Mutational analysis of a minibinder against co-chaperonin GroES

The target was the co-chaperonin GroES.

Target sequence: MRLKPLGDRVVVKVIQAEEVTKGGVILPGTAKEKPQQGEVVAVGTGEYIDGKKVELEVKVGDRVIFSKYAGTEVKLDGEEYLLLRESDILAIIE

Starting minibinder sequence: SPDRAIRREAERIGRRMIRAARGFLDVFSEEELIRIVVRAILRRVRRRLAARSGRPLTPAEDRRLYRLATSIARRELGAAYRAAQ

In silico complex, binder last:
């Protein structure tokens, strides 16, 4: 069973903060509470505005940061994911 | 009107970005978080308004959006950082 997010929803798999980014934003090394990071594994269908589809900004494979209180935990096939709204995502780590 | 649409979207998106940003007050400095939030508002409002109108914002519209996004972020994050002291 796989989640297919609708609208502005995004499915993220949480990544441990100690992983090295490959050219993305460098998180502050002095932060006492690390932000949550994750990899986007599925993106919603987008929103329709005046009959035109507006696709989400994030793409599958993007690494993102978001608040630790954001989203809803979902477990599928023994794997844990978060279901977020795109607006819960503060930045894409490039 | 284009000005009214810019204000409405900047305020709507701004509220969402500020809510998300409140989870990072002890991760980033105030100025760092302001820059991140302004960038997020700009990117999202530009996309939404361009999709609706079928054209990118004009330079004047973009400058107005930038000033508005900055004002929202400085006001809201300034207050949030003071409250967190």
């Amino acid at each position: 069973m796989r989640l297919k997010p609708l609208g502005d929803r995004v499915v993220v798999k949480v990544i441990q903060a100690e992983e090295v980014t490959k050219g993305g934003v460098i998180l502050p090394g002095t932060a006492k509470e690390k932000p949550q990071q994750g990899e986007v594994v599925a993106v919603g269908t987008g929103e329709y505005i005046d009959g035109k589809k507006v696709e989400l900004e994030v793409k599958v494979g993007d690494r993102v940061i978001f608040s630790k209180y954001a989203g809803t935990e979902v477990k599928l096939d023994g794997e844990e994911y978060l279901l977020l709204r795109e607006s819960d995502i503060l930045a894409i780590i490039e | 009107s284009p000005d009214r649409a810019i204000r409405r979207e900047a305020e709507r998106i701004g509220r969402r970005m500020i809510r998300a940003a409140r989870g990072f007050l002890d991760v980033f400095s105030e100025e760092e978080l302001i820059r991140i939030v302004v960038r997020a508002i700009l990117r999202r409002v530009r996309r939404r308004l361009a999709a609706r109108s079928g054209r990118p914002l004009t330079p004047a519209e973009d400058r107005r959006l930038y000033r508005l996004a900055t004002s929202i972020a400085r006001r809201e994050l300034g207050a949030a950082y003071r409250a967190a002291q």

All structures were computer models, and all effects on binding were predicted from them rather than measured.

The first mutant changed binder Met17 to His and Val27 to Gly, helix 1 residues that had rested on target Ser87 and Pro35, respectively. It ranked far lower than the parent sequence, the best design at that stage. No reliable binding mode emerged. Lost nonpolar surface or a helix loosened by glycine could have been responsible.

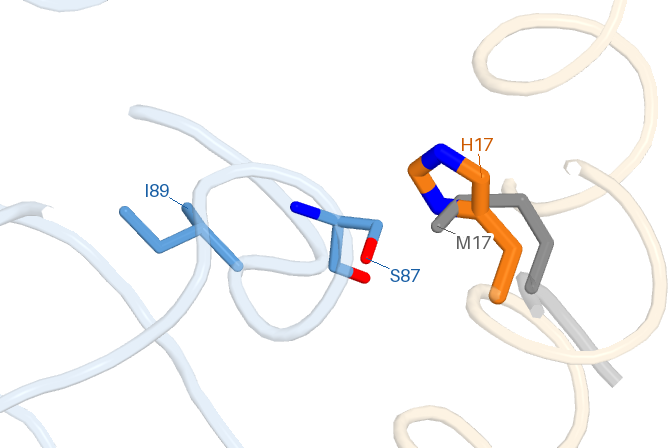
Met17 to His near target Ser87 and Ile89, with the old side chain gray, the new one orange and target residues blue. Each close-up shows one of several predicted models, with close polar atoms joined by dashes; the text goes by what most predictions agree on, which may be fewer bonds.

Val27 to Ile was paired with Ala51 to Gly, at the binder's contacts with target Pro35 and Val54. Predicted affinity fell. The complex could not be modelled with confidence, so crowding at position 27 could not be distinguished from a more flexible helix 2.

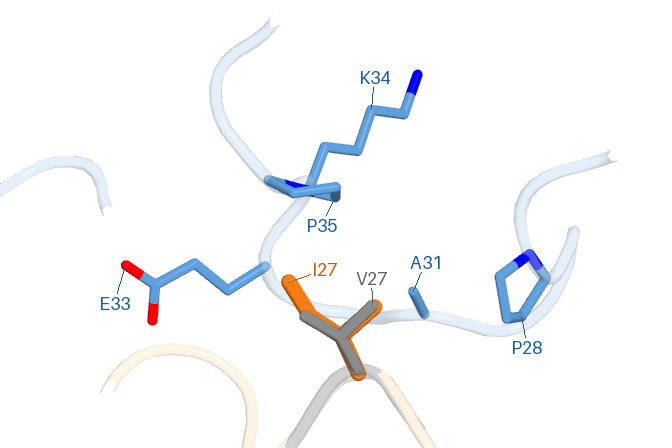
Val27 to Ile, overlaid on the parent pose, near target Glu33, Lys34 and Pro35.

Phe28 to His replaced a binder loop residue that lay against target Ile65. This mutant ranked lower. Its placement was uncertain, but a polar imidazole was plausibly a poorer partner for isoleucine than the phenyl ring had been.

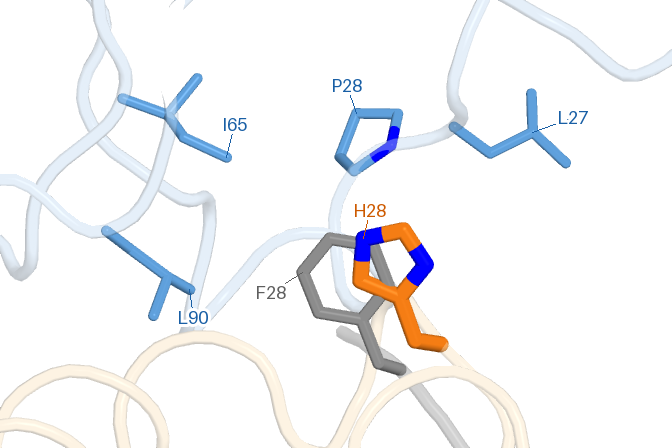
Phe28 to His near target Ile65 and Leu90.

Ala21 to Val and Val27 to Lys were tested together. Binder Ala21 had only grazed target Leu90, while Val27 sat on target Pro35. Predicted affinity fell sharply, and no dependable pose was found. Either added bulk at position 21 or a long, charged side chain at position 27 may have been at fault.

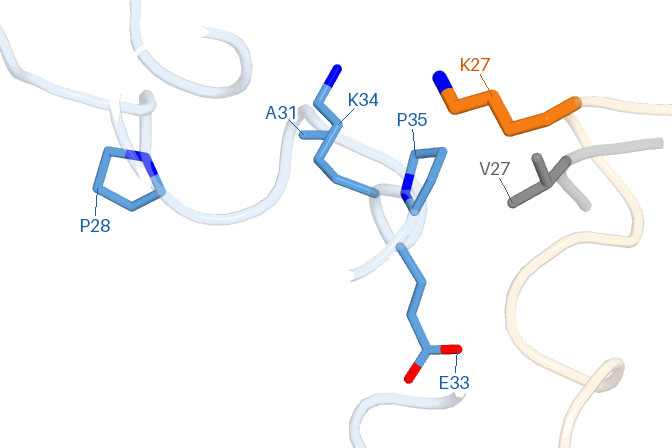
Val27 to Lys near target Glu33, Lys34 and Pro35.

Arg52 to Ala shortened a helix 2 residue that touched target Ile49 and formed a salt bridge with target Asp50. The ranking barely moved, and the parent sequence was retained. Alanine still reached Ile49, and the lost salt bridge apparently contributed little.

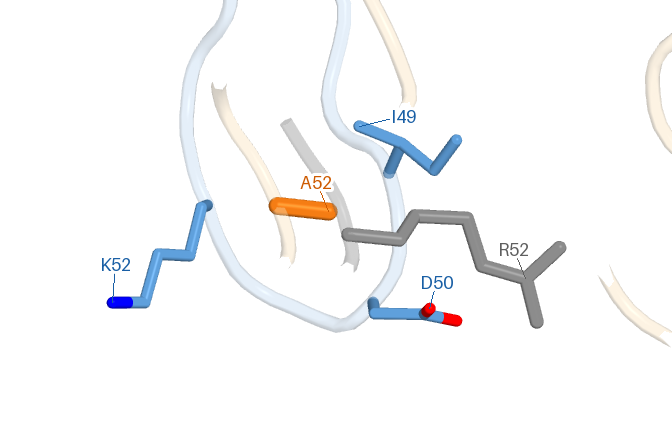
Arg52 to Ala near target Ile49 and Asp50.

Asp26 to Ser removed a negative charge from helix 1 close to the similarly charged target Glu33. Predicted affinity was essentially unchanged, and the mutation was not kept. Serine rested against Glu33, and any repulsion that it relieved was probably minor.

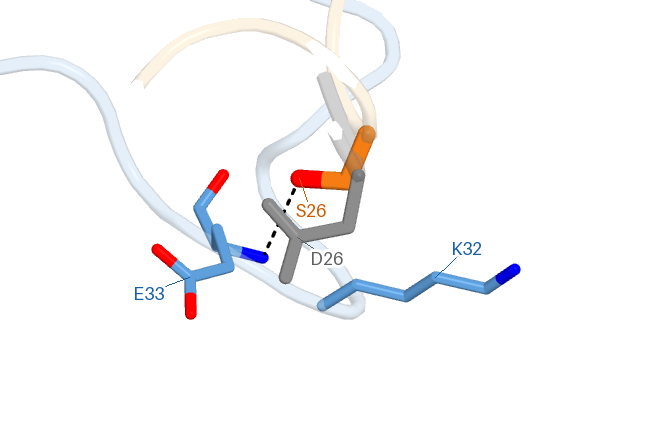
Asp26 to Ser near target Lys32 and Glu33.

Phe24 to Ile replaced a helix 1 ring that spanned target Pro35, Ile65, Phe66, Ser67 and Leu90. The mutant ranked about level with the parent sequence and was set aside. Isoleucine retained only Leu90, while binder Asp26 gained contact with target Glu33. Despite its broad footprint, the ring appeared dispensable.

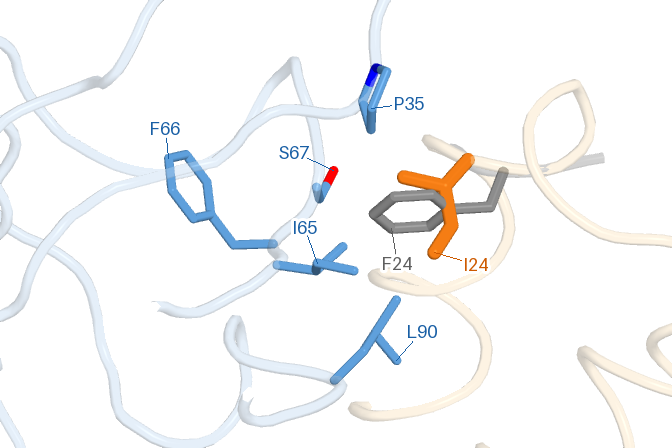
Phe24 to Ile among target Pro35, Ile65, Phe66, Ser67 and Leu90.

Phe24 to Leu, at the same patch, was combined with Arg43 to Ser in helix 2, where arginine had formed a salt bridge with target Glu57. Predicted affinity rose, and this mutant became the parent sequence. Leu24 contacted target Leu90 and Ser43 hydrogen-bonded to Glu57, although binder Arg44 lost its hydrogen bond to the backbone of target Glu86. Leucine's suitability for helices or a compact polar partner for Glu57 may have helped, but neither mutation was tested alone.

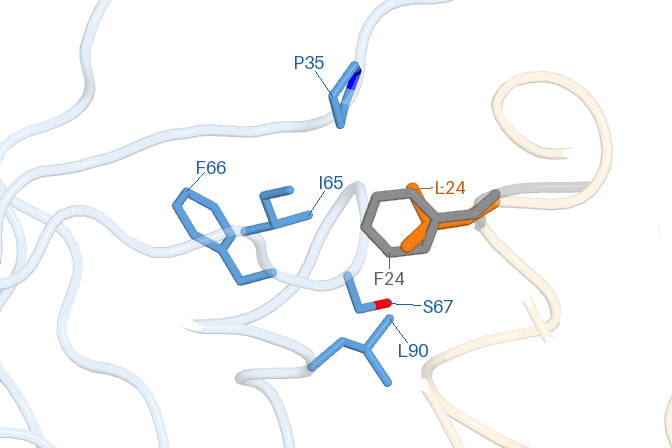
Phe24 to Leu among target Pro35, Ile65, Phe66, Ser67 and Leu90.

The next mutant carried Val27 to Ile and Arg44 to Ser. Binder Val27 now touched target Glu33 and Pro35, while Arg44 paired with target Glu57, lay against Glu86 and hydrogen-bonded to the Ile89 backbone. The mutant ranked far lower and could not be placed reliably. Serine was probably too short to link these sites, although Ile27, present in an earlier unfavorable pair, may have shared the blame.

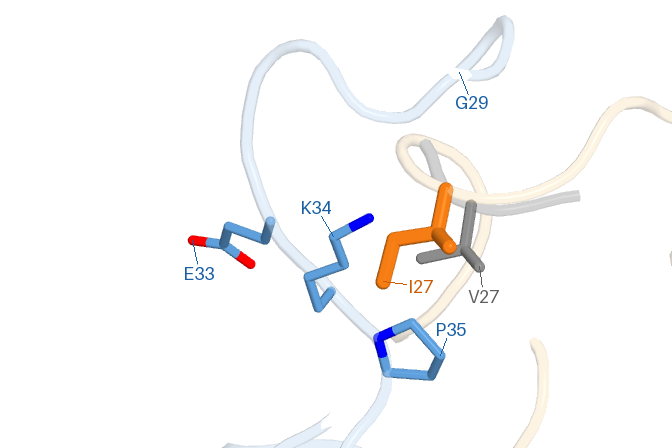
Val27 to Ile near target Glu33, Lys34 and Pro35.

Ala20 to Leu enlarged a helix 1 residue resting on target Leu90. Predicted affinity fell, even though leucine reached target Ser67 and Asp88 as well as Leu90. Binder Met17 shifted from target Ser87 to Leu90, binder Leu24 shifted from Leu90 to target Ile65, and binder Phe28 also met Ile65. The extra bulk seemed to push its neighbors into a less favorable arrangement.

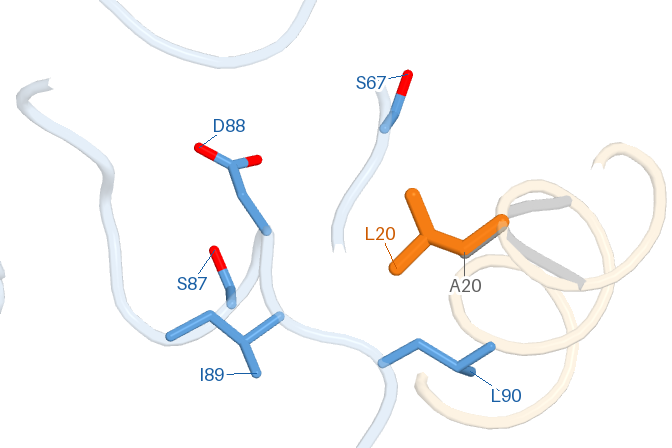
Ala20 to Leu, with the parent binder overlaid on the new pose, near target Ser67, Asp88 and Leu90.

Ile36 to Met altered a helix 2 contact with target Leu90. The mutant ranked higher and became the parent sequence. Methionine kept that contact, binder Phe28 gained one with target Ile65, and binder Ala20 lost its contact with Leu90. A flexible, unbranched side chain may have let the nonpolar surfaces fit together better.

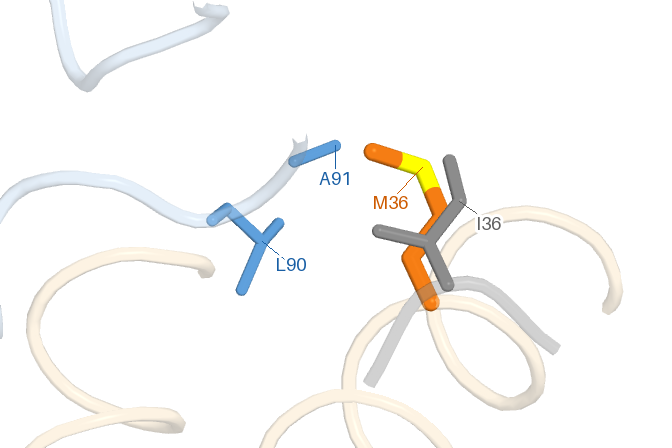
Ile36 to Met near target Leu90 and Ala91.

Ala21 to Tyr put an aromatic ring where the binder had only brushed target Leu90. A steep fall in predicted affinity followed. No trustworthy pose was obtained, but the result suggested little spare room here, consistent with the earlier mutant containing Val21.

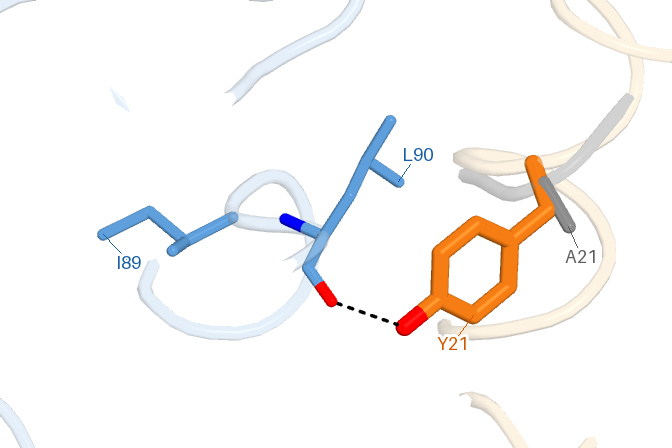
Ala21 to Tyr near target Ile89 and Leu90.

Arg16 to Gln and Val27 to Ser were introduced together in helix 1. Arginine had touched target Ser87, and valine had touched target Glu33 and Pro35. Predicted affinity rose, and both mutations entered the parent sequence. Gln16 stayed on Ser87, while Ser27 kept Pro35 and added a hydrogen bond to the Glu33 backbone. Binder Met36 also reached target Ile65, and binder Val37 reached target Leu90. The new hydrogen bond was a plausible cause, since glycine, isoleucine and lysine all lack serine's small hydroxyl group, but a contribution from Gln16 could not be excluded.

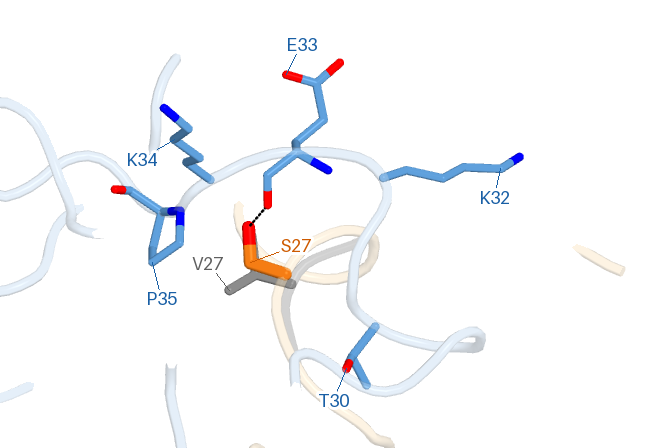
Val27 to Ser near target Lys32, Glu33 and Pro35.

Gln16 to Tyr, at the contact with target Ser87, was combined with Arg44 to His, at the link to target Glu57 and the Ile89 backbone. This mutant ranked far lower. Tyr16 still touched Ser87, but His44 lost both polar interactions and merely lay against target Glu86. Binder Ala20 and Val37 parted from target Asp88 and Leu90, respectively, and binder Asp26 lost a backbone hydrogen bond to target Glu33. Both mutants lacking Arg44 had thus fared very poorly, suggesting a need for its reach and charge, although each carried a second mutation.

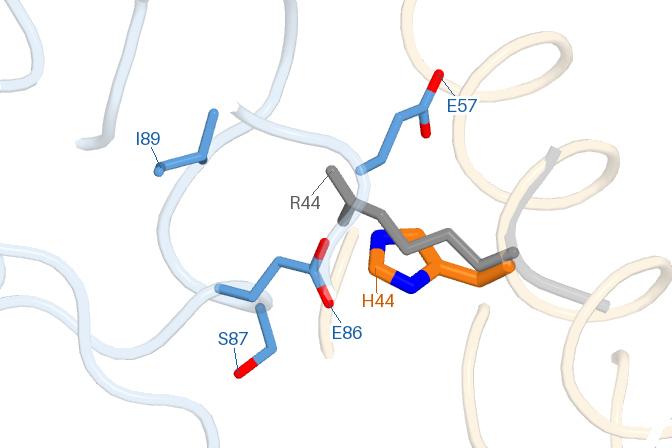
Arg44 to His near target Glu57, Glu86 and Ile89.

Met36 to Val shortened the binder side chain that bridged target Ile65 and Leu90. Predicted affinity fell. Valine touched only Leu90. Together with methionine's advantage over isoleucine, this suggested that the site favored length and flexibility over branching near the backbone.

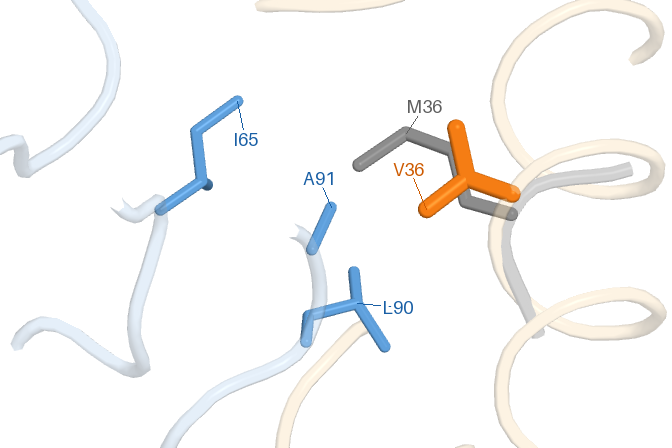
Met36 to Val near target Ile65 and Leu90.

Asp26 to Ala changed a binder residue whose side chain lay against target Glu33 and whose backbone hydrogen-bonded to those of target Lys32 and Glu33. The ranking held steady, and the parent sequence stayed in place. Alanine preserved these contacts without the charge, suggesting that the main chain mattered most here.

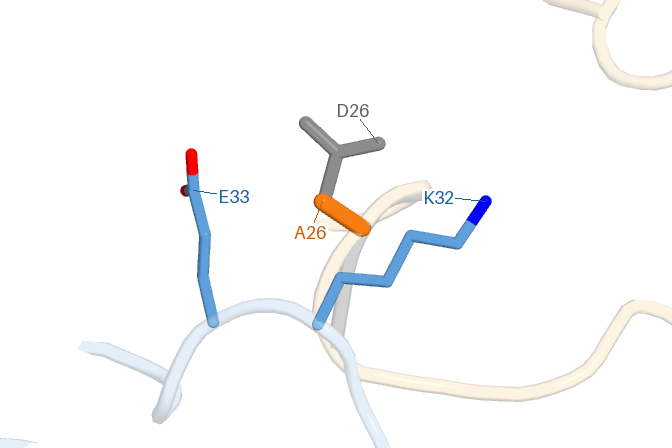
Asp26 to Ala near target Lys32 and Glu33.

Tyr81 to Phe removed a hydroxyl from a helix 3 residue with no persistent target contact. Predicted affinity was about the same, and the mutation was not adopted. Phenylalanine likewise stayed off the interface. Binder Arg44 gained a hydrogen bond to the target Glu86 backbone and binder Val37 lost target Leu90, shifts with no evident link to position 81.

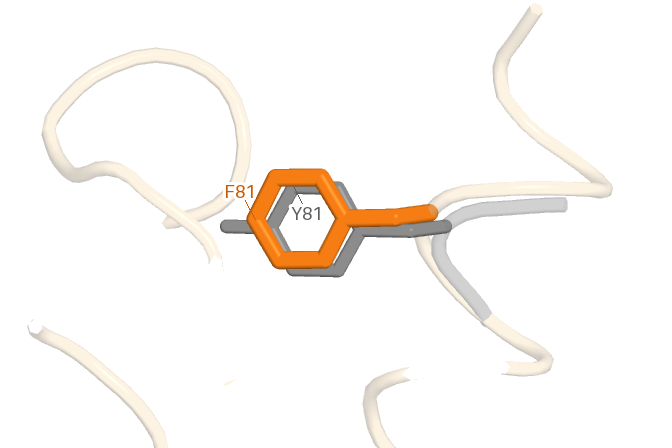
Tyr81 to Phe, with no target residue near enough to be drawn.

Ala21 to Phe placed a nonpolar ring at the binder position that lightly touched target Leu90. The mutant ranked far lower, and its binding mode remained uncertain. Its resemblance to the tyrosine mutant suggested that bulk, rather than the hydroxyl group, was the problem.

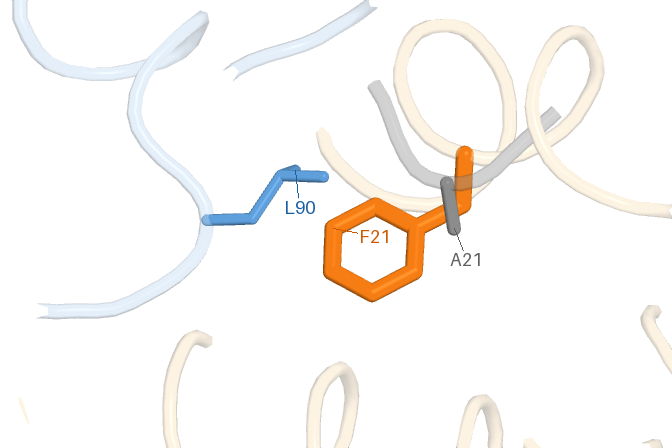
Ala21 to Phe near target Leu90.

Asp26 to Arg reversed the binder's charge at its backbone pairing with target Lys32 and Glu33. The mutant ranked alongside the parent sequence, which was retained. Arginine kept the backbone bonds, touched both residues and formed a salt bridge with Glu33, and binder Arg44 again bonded to the target Glu86 backbone. Repulsion from Lys32 may have offset these gains, but the similar results with serine and alanine pointed more simply to a tolerant position.

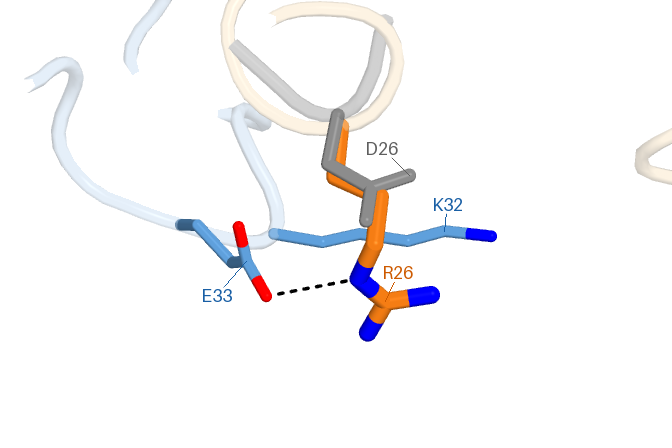
Asp26 to Arg near target Lys32 and Glu33.

The best design overall carried Arg16 to Gln, Phe24 to Leu, Val27 to Ser, Ile36 to Met and Arg43 to Ser. It ranked far higher than the starting minibinder, and its interface was modelled with confidence.

Final minibinder sequence: SPDRAIRREAERIGRQMIRAARGLLDSFSEEELIRMVVRAILSRVRRRLAARSGRPLTPAEDRRLYRLATSIARRELGAAYRAAQ

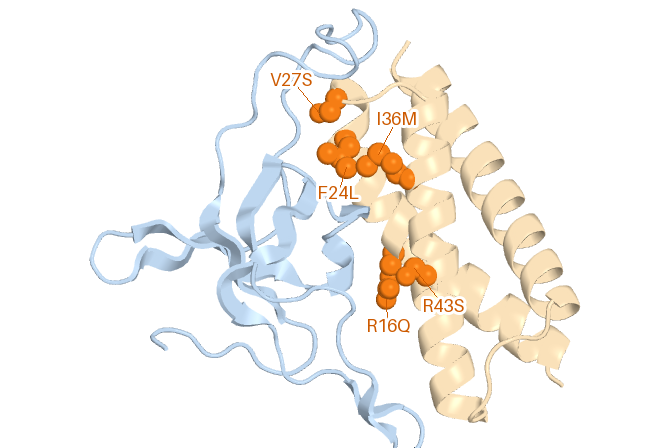
The final complex, with the target pale blue, the binder pale orange and the side chains that differ from the start as orange spheres.

The predictions favored a binder that covered target Pro35, Ile65 and Leu90 with nonpolar side chains, notably a phenyl ring at position 28 and a long, flexible methionine at position 36. An aliphatic residue sufficed at position 24, where leucine in the final model spanned the same patch as the original phenylalanine. Around this core, the best design used small hydroxyl groups, with binder Ser27 bonding to the target Glu33 backbone and binder Ser43 to target Glu57, although neither serine was tested alone. The long, positively charged binder Arg44 appeared important for linking target Glu57 to the Ile89 backbone. Binder Arg47 and Arg48 added polar contacts with the target Glu55 backbone and Glu47, respectively, but were never varied, while positions 26, 52 and 81 tolerated the substitutions tried. The predictions argued against enlarging binder Ala20 or Ala21, placing histidine at position 28 or shortening Met36, and, on the evidence of double mutants only, against replacing Arg44 or putting glycine, isoleucine or lysine at position 27.